# Tuning a nanobody against a Rickettsia AsnC/Lrp domain protein

The nanobody covers a mostly helical surface where nonpolar side chains lie among polar and charged ones. That surface belongs to the transcription regulator AsnC/Lrp ligand binding domain-containing protein from Rickettsia, of which the sequence here may be one domain.

Target sequence: MKKKENEQIYKTAFQGLSYIVIRFKKIDFDIILPFIKKFINLDKSCVHIYTDSFLVNIAIMIPELREKVIPFLKKTKSPYLKEIQALNH

Starting nanobody: QVQLVESGGGSVQAGGSLRLSCVASGDTFSIRLLGWFRQAPGKEREGVAALITSDGSTYYADSVKGRFTVSLDNAKNTVYLQMNSLKPEDTALYYCAAIALSSDPDDPFLPELYWGQGTQVTVSA

Co-folded model of the target and the binder:
């Protein structure tokens, strides 16, 4: 119960961050970096999917951040890694 | 849901040209990335060309730069790969791929990956 409620809060937060990325095509990477690092280290929780989705949305929508997020997509073992790497040529 | 259907593959002699087509159907408005990937026998699938739908920017593998062109016809929901100056090393099964955003209100903005069945390109010396 408490673990599932915490996961819903993290899901909602990453969905909101993804909305900002998609709508505004900008985000301050230095501000979000500690957030990304925290949740990547929880890589066996259900939050992992939403962290990966947020990173993928950054990689697609914000070209100047693409190289910065690719190492994190490798760490999440993102199912989209090869498709995102095609953009980094 | 998105469906992708490739066409235009075939056999051609080195130096020749082919144009691949990929028709997208379903929730096509949700597509953010369209790309071409290829897999030669005994090799891993690799990216060839990609297009970002929000700004039309295009990206190419170094091995195809200057020879291949990706383009999108929004009216037909069709992405093309124009392949010129073909070489035997371009021989592969070519796939169209799309990354779209989920429209599920419980899971908005989750990326979803779709693949076509592939179309064979064979380039003989």
């Amino acid at each position: 119960m408490k673990k599932k409620e915490n996961e819903q809060i993290y899901k909602t937060a990453f969905q909101g961050l993804s909305y900002i990325v998609i709508r505004f095509k900008k985000i301050d990477f230095d501000i979000i970096l500690p957030f990304i690092k925290k949740f990547i280290n929880l890589d066996k929780s259900c939050v992992h999917i939403y962290t990966d989705s947020f990173l993928v949305n950054i990689a697609i929508m914000i070209p100047e951040l693409r190289e910065k997020v690719i190492p994190f997509l490798k760490k999440t073992k993102s199912p989209y890694l090869k498709e995102i790497q095609a953009l980094n040529h | 849901q998105v469906q992708l259907v490739e066409s235009g593959g075939g056999s051609v002699q080195a130096g020749g040209s082919l144009r691949l087509s990929c028709v997208a159907s379903g929730d096509t408005f949700s597509i953010r990335l369209l790309g071409w990937f290829r897999q030669a026998p005994g090799k891993e699938r690799e990216g060839v060309a990609a297009l970002i739908t929000s700004d039309g920017s295009t990206y190419y593998a170094d091995s195809v730069k200057g020879r291949f062109t990706v383009s999108l016809d929004n009216a037909k929901n069709t992405v093309y790969l124009q392949m010129n100056s073909l070489k035997p090393e371009d021989t592969a099964l070519y796939y169209c791929a799309a990354i779209a955003l989920s429209s599920d209100p419980d899971d908005p903005f989750l990326p979803e990956l779709y693949w076509g069945q592939g179309t064979q390109v064979t380039v003989s010396a």

The structures and outcomes below are all computed, so read every effect on binding as a prediction rather than a measurement. Numbering is sequential along each chain, with no antibody scheme applied. Each round mutates the parent, meaning the best design so far, and is judged against it.

At the start, the binder's CDR3 stretches from target K11 and Q15 across to target Y80 and E83. CDR1 and CDR2 gather around target L87, while framework residues meet target K82, E83 and A86.

## CDR3 beside target K11 and Q15

Round 1 makes D106S/P108Y, and predicted binding is improved. Binder D106 has backbone hydrogen bonds to target K11 and Q15; S106 keeps the first, while Y108 replaces the proline's packing on Q15 with a backbone hydrogen bond. Binder D107 loses its salt bridge to target K11, so the contacts don't readily explain the gain. Neither mutation can be credited alone, and both carry forward.

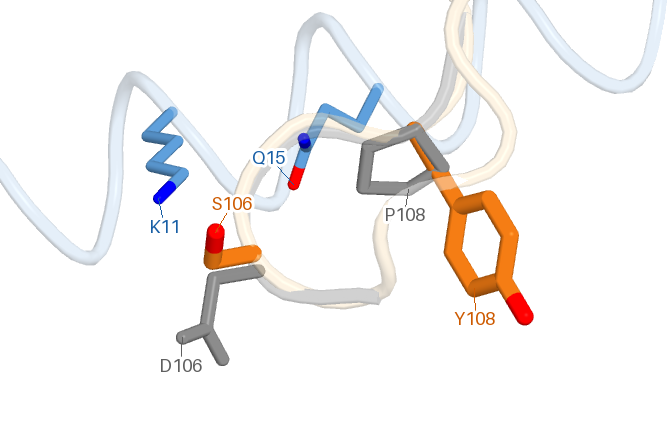
D106S/P108Y near target K11 and Q15, with old side chains in gray, new ones in orange and target residues in blue. Throughout, dashed lines are the polar contacts of just the one model drawn; a bond that most other predictions lack is treated as absent in the text.

With D107E in round 2, predicted binding is essentially unchanged. The aspartate only grazes target K11 and Q15, and the longer glutamate does the same while also brushing target Y50. Keeping the charge at such a marginal contact probably alters little. The parent stays.

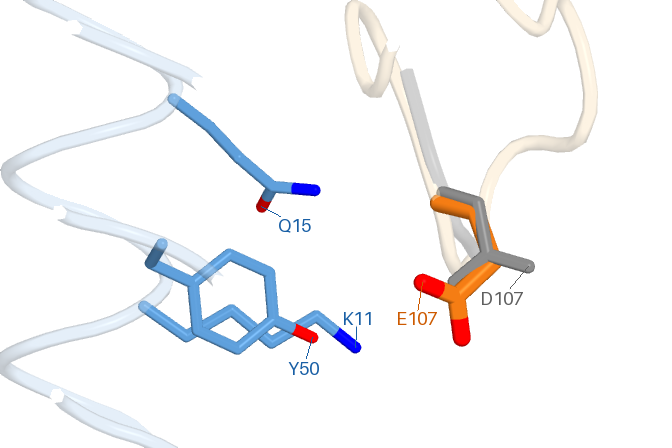
D107E with target K11, Q15 and Y50.

## Around target E83 and L87

Round 3, A50D/L113Q, is strongly disfavored by the calculation. In the parent, CDR2 residue A50 sits just within reach of target A86 and L87, and CDR3 residue L113 rests against target Y80 and E83. The variant cannot be placed reliably, so its contacts are unknown. Burying polar groups at either site could be costly, but the effects can't be separated.

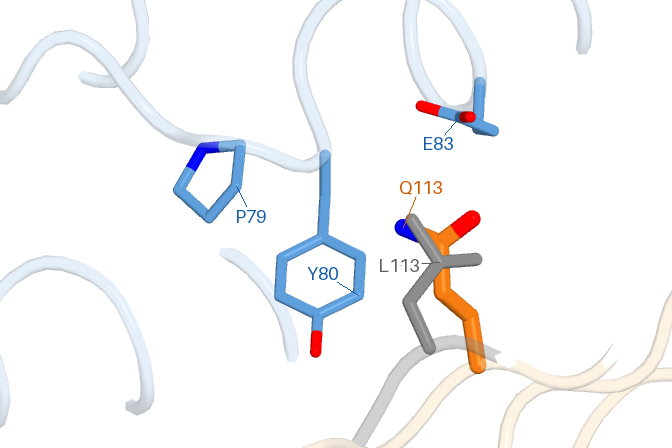
L113Q with target P79, Y80 and E83.

Round 4 tries I52L in CDR2, and the modelled interaction gets much weaker. Both isomers touch target L87, so the contacts leave this unexplained. The position of the side-chain branch may matter to the fit. I52 stays.

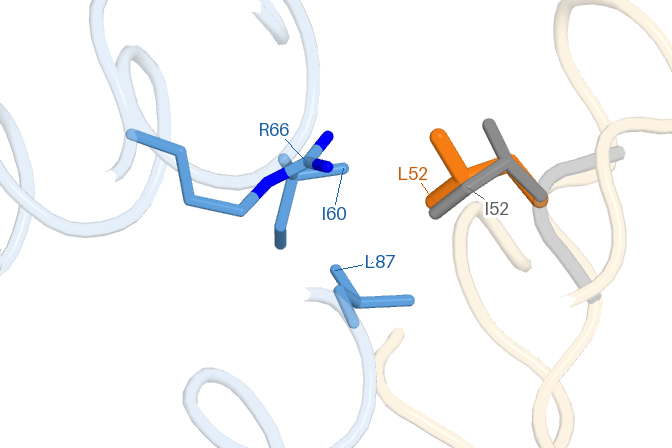
I52L with target I60, R66 and L87.

In round 5, L33F in CDR1 is predicted to boost binding greatly. Leucine packs against target L87, whereas phenylalanine reaches both L87 and E83, although binder framework residue W115 loses its own contact with E83. The broader ring plausibly covers more of the helix, including the glutamate's nonpolar stem. F33 joins the parent.

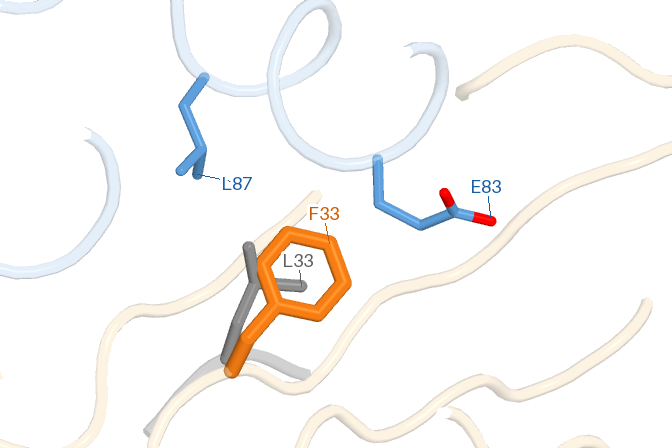
L33F with target E83 and L87.

## The CDR3 footprint and the L87 patch

Round 6 combines Y59E/P111N, and predicted binding is reduced. In CDR2, E59 still touches target L87 but lacks the tyrosine's hydrogen bond to target R66, and no salt bridge replaces it. In CDR3, P111 nestles against target S53, V56 and Y80, with a backbone hydrogen bond to Y80. N111 keeps most of this and adds hydrogen bonds to target S53 and N57, while binder E112 gains a backbone bond to target Y80. The new bonds may not repay the cost of shedding water, or the loss at position 59 may dominate.

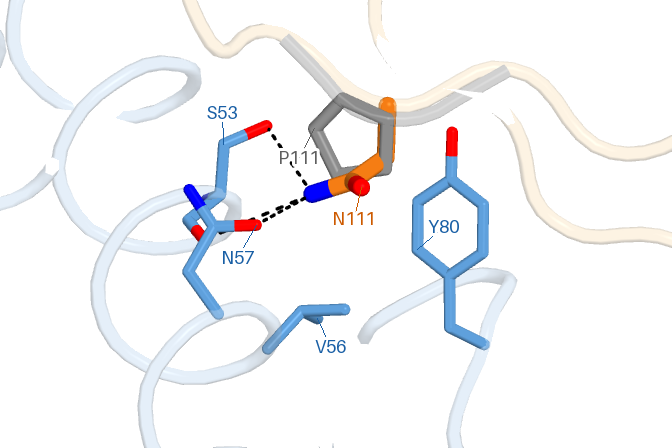
P111N with target S53, V56, N57 and Y80.

F33L/F109Y, in round 7, is predicted to destabilize the complex. Binder L33 gives up target E83, which binder W115 touches again. In CDR3, Y109 matches the phenylalanine's packing on target Q15, S18, Y19 and I22 and its backbone hydrogen bond to target N57. Given round 5, the reversion at position 33 is the likelier cause. Neither mutation is kept.

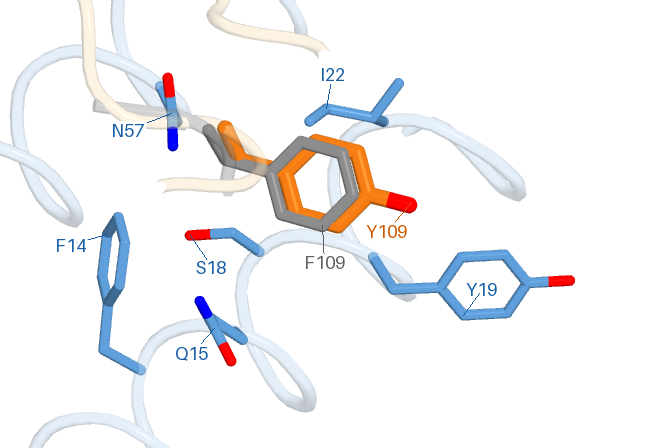
F109Y with target F14, Q15, S18, Y19, I22 and N57.

Round 8 introduces F33R, and predicted binding is sharply reduced. The ring spanning target E83 and L87 is gone, and no dependable binding geometry emerges. Arginine could in principle pair with the glutamate, but a flexible, charged side chain seems a poor substitute for aromatic packing here.

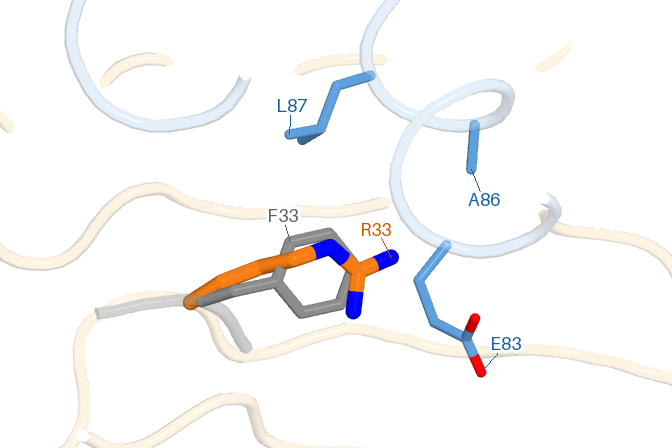
F33R with target E83, A86 and L87.

P111R follows in round 9 and is heavily disfavored by the calculation. Arginine retains the contacts with target V56 and Y80, and both touches and hydrogen-bonds to target N57, but loses the proline's packing on target S53. A long, charged residue probably fits badly in a spot that suits a compact ring.

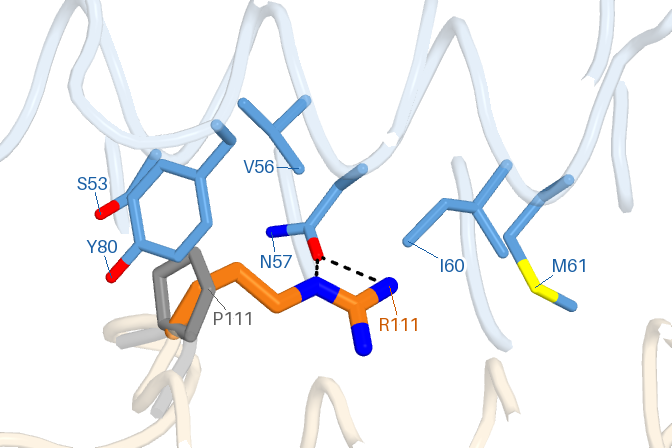
P111R with target S53, V56, N57, I60, M61 and Y80.

Round 10 makes F33L/S106D, and the modelled interaction gets far weaker. Binder position 33 again loses target E83, while position 106 bonds through the backbone to target K11 with either side chain. Losing the phenylalanine could account for the drop, and any contribution from the aspartate is unresolved. The parent keeps F33 and S106.

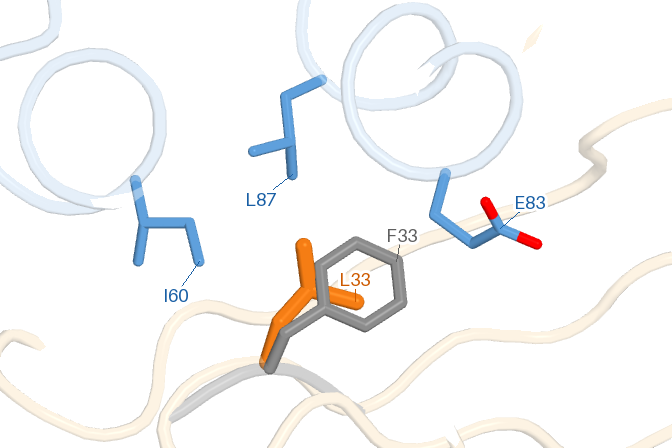
F33L with target I60, E83 and L87.

In round 11, Y59R is predicted to diminish binding. The arginine still lies against target L87 and adds a hydrogen bond to its backbone. However, the tyrosine's bond to target R66 gives way to two positive charges close together, and their repulsion likely outweighs that addition.

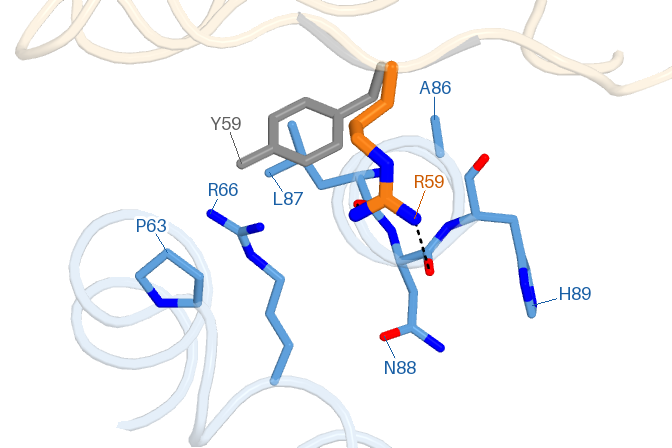
Y59R with target P63, R66, A86, L87, N88 and H89.

Round 12 pairs S54G/P111V, leaving predicted binding about unchanged. Binder S54 in CDR2 only skims target K25 and M61, and glycine makes no lasting contact. V111 preserves the proline's contacts with target S53, V56 and Y80 and adds a backbone hydrogen bond to S53. Elsewhere, binder R32 and I52 pick up target I60, and binder F37 picks up target K82. Compact, nonpolar valine looks like a reasonable stand-in for proline, though S54G could mask its effect. The parent is retained.

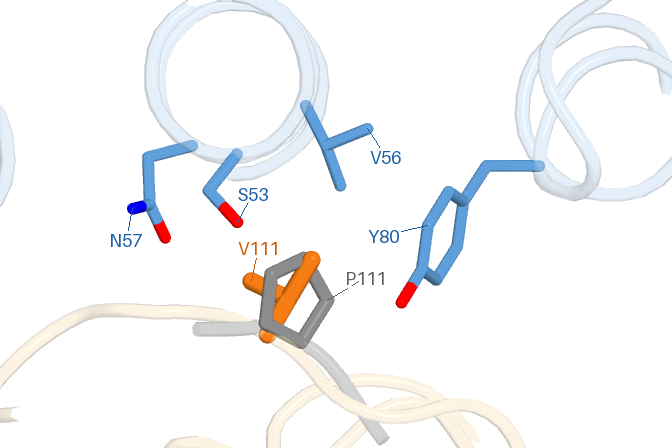
P111V with target S53, V56, N57 and Y80.

## CDR3 from target Y19 to Y80

With P111F in round 13, predicted binding is greatly reduced. Phenylalanine keeps the proline's partners and extends to target N57 and I60, so contacts alone would mislead you. Taken with arginine and valine, the result suggests limited room at this position, even for a hydrophobic residue.

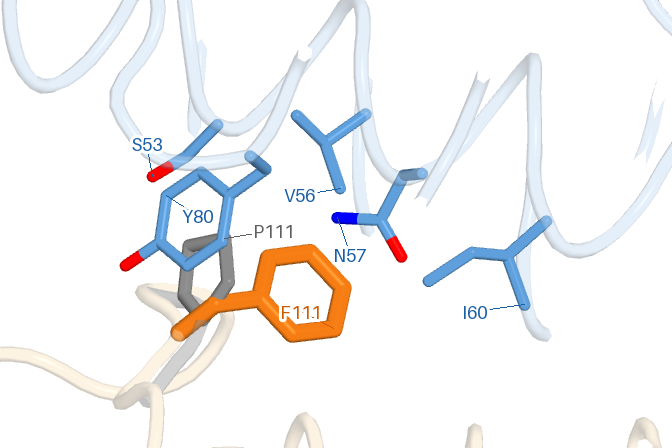
P111F with target S53, V56, N57, I60 and Y80.

Round 14 tries F109G, and the modelled interaction gets stronger. Glycine gives up the ring's packing on target Q15, S18, Y19 and I22 but keeps the backbone hydrogen bond to target N57. Binder R32 and L101 gain contact with target M61, binder S106 adds a backbone bond to target Q15, and binder L110 leaves target Y50.

In this model binder Y108 lies against target S18, Y19 and I22, so that patch remains covered. Glycine's small size and backbone freedom may let the loop settle more comfortably. G109 carries forward.

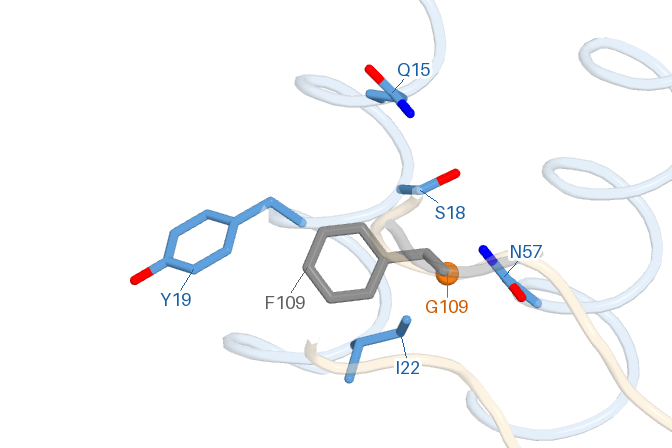
F109G with target Q15, S18, Y19, I22 and N57.

L113P, in round 15, is predicted to destabilize the complex severely. The parent's leucine contacts target Y80 and E83, whereas the variant has no trustworthy placement. Proline has less reach, lacks a backbone NH and restricts the chain, any of which might disturb this end of CDR3.

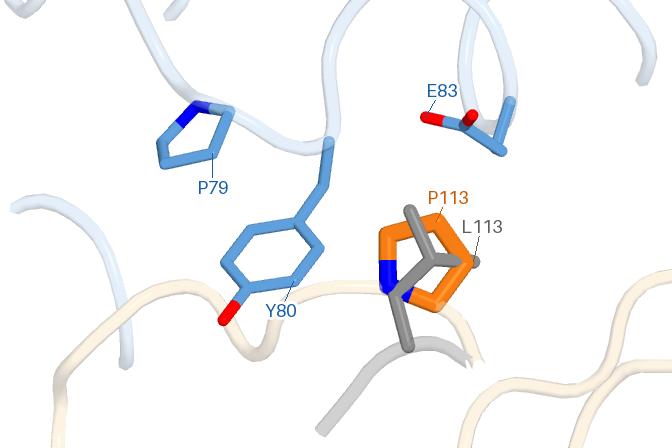
L113P laid onto the parent's pose, with target P79, Y80 and E83.

Round 16 makes P111A, which is disfavored by the calculation. Alanine has backbone hydrogen bonds to target S53 and Y80, but of the proline's packing partners it keeps only Y80. Binder R32 and L101 lose target M61, and binder Y108 loses target S18. In exchange, binder R32 and I52 reach target I60, and binder D107 hydrogen-bonds to target Y50. Alanine is probably too small to fill the site and hold the loop as proline does, and P111 stays.

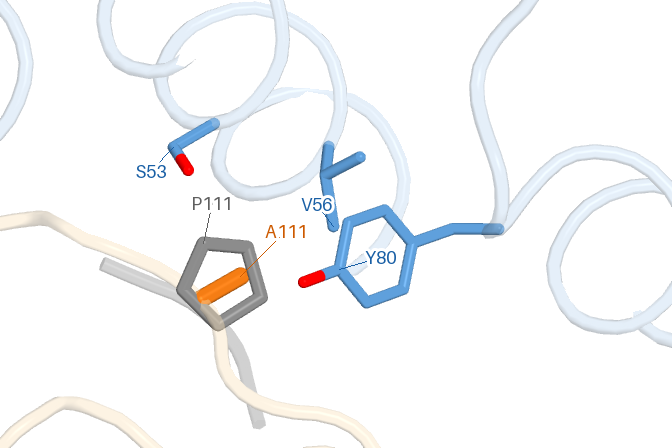
P111A with target S53, V56 and Y80.

## The whole interface

The best design comes from round 14 and carries L33F/D106S/P108Y/F109G. Its predicted binding is much improved over the start, and its interface is modelled with confidence.

Final nanobody: QVQLVESGGGSVQAGGSLRLSCVASGDTFSIRFLGWFRQAPGKEREGVAALITSDGSTYYADSVKGRFTVSLDNAKNTVYLQMNSLKPEDTALYYCAAIALSSDPSDYGLPELYWGQGTQVTVSA

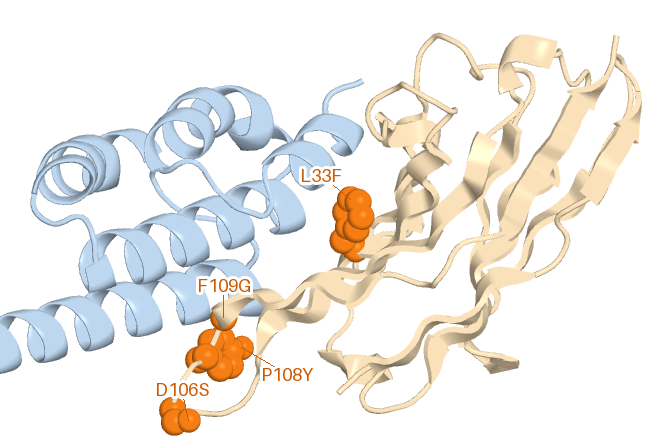
The final complex, with the target in pale blue, the binder in pale orange and side chains that differ from the start as orange spheres.

Around target E83 and L87, the predictions favor well-fitted nonpolar packing: phenylalanine at binder position 33, isoleucine rather than leucine at 52, and tyrosine at 59, which also hydrogen-bonds to target R66. Beside target Y80, they favor leucine at binder position 113 and a compact nonpolar residue at 111, either proline or possibly valine. Toward target K11 through I22, the preferred loop combines S106 and Y108, introduced together, with glycine at 109, providing backbone hydrogen bonds and an aromatic ring against the helix.

The calculations argue against arginine at binder positions 33, 59 and 111, proline at 113, and either bulky phenylalanine or undersized alanine at 111. They also disfavor the polar pairs A50D/L113Q and Y59E/P111N. On this surface, predicted binding appears to depend more on side chains of the right size and shape than on extra contacts.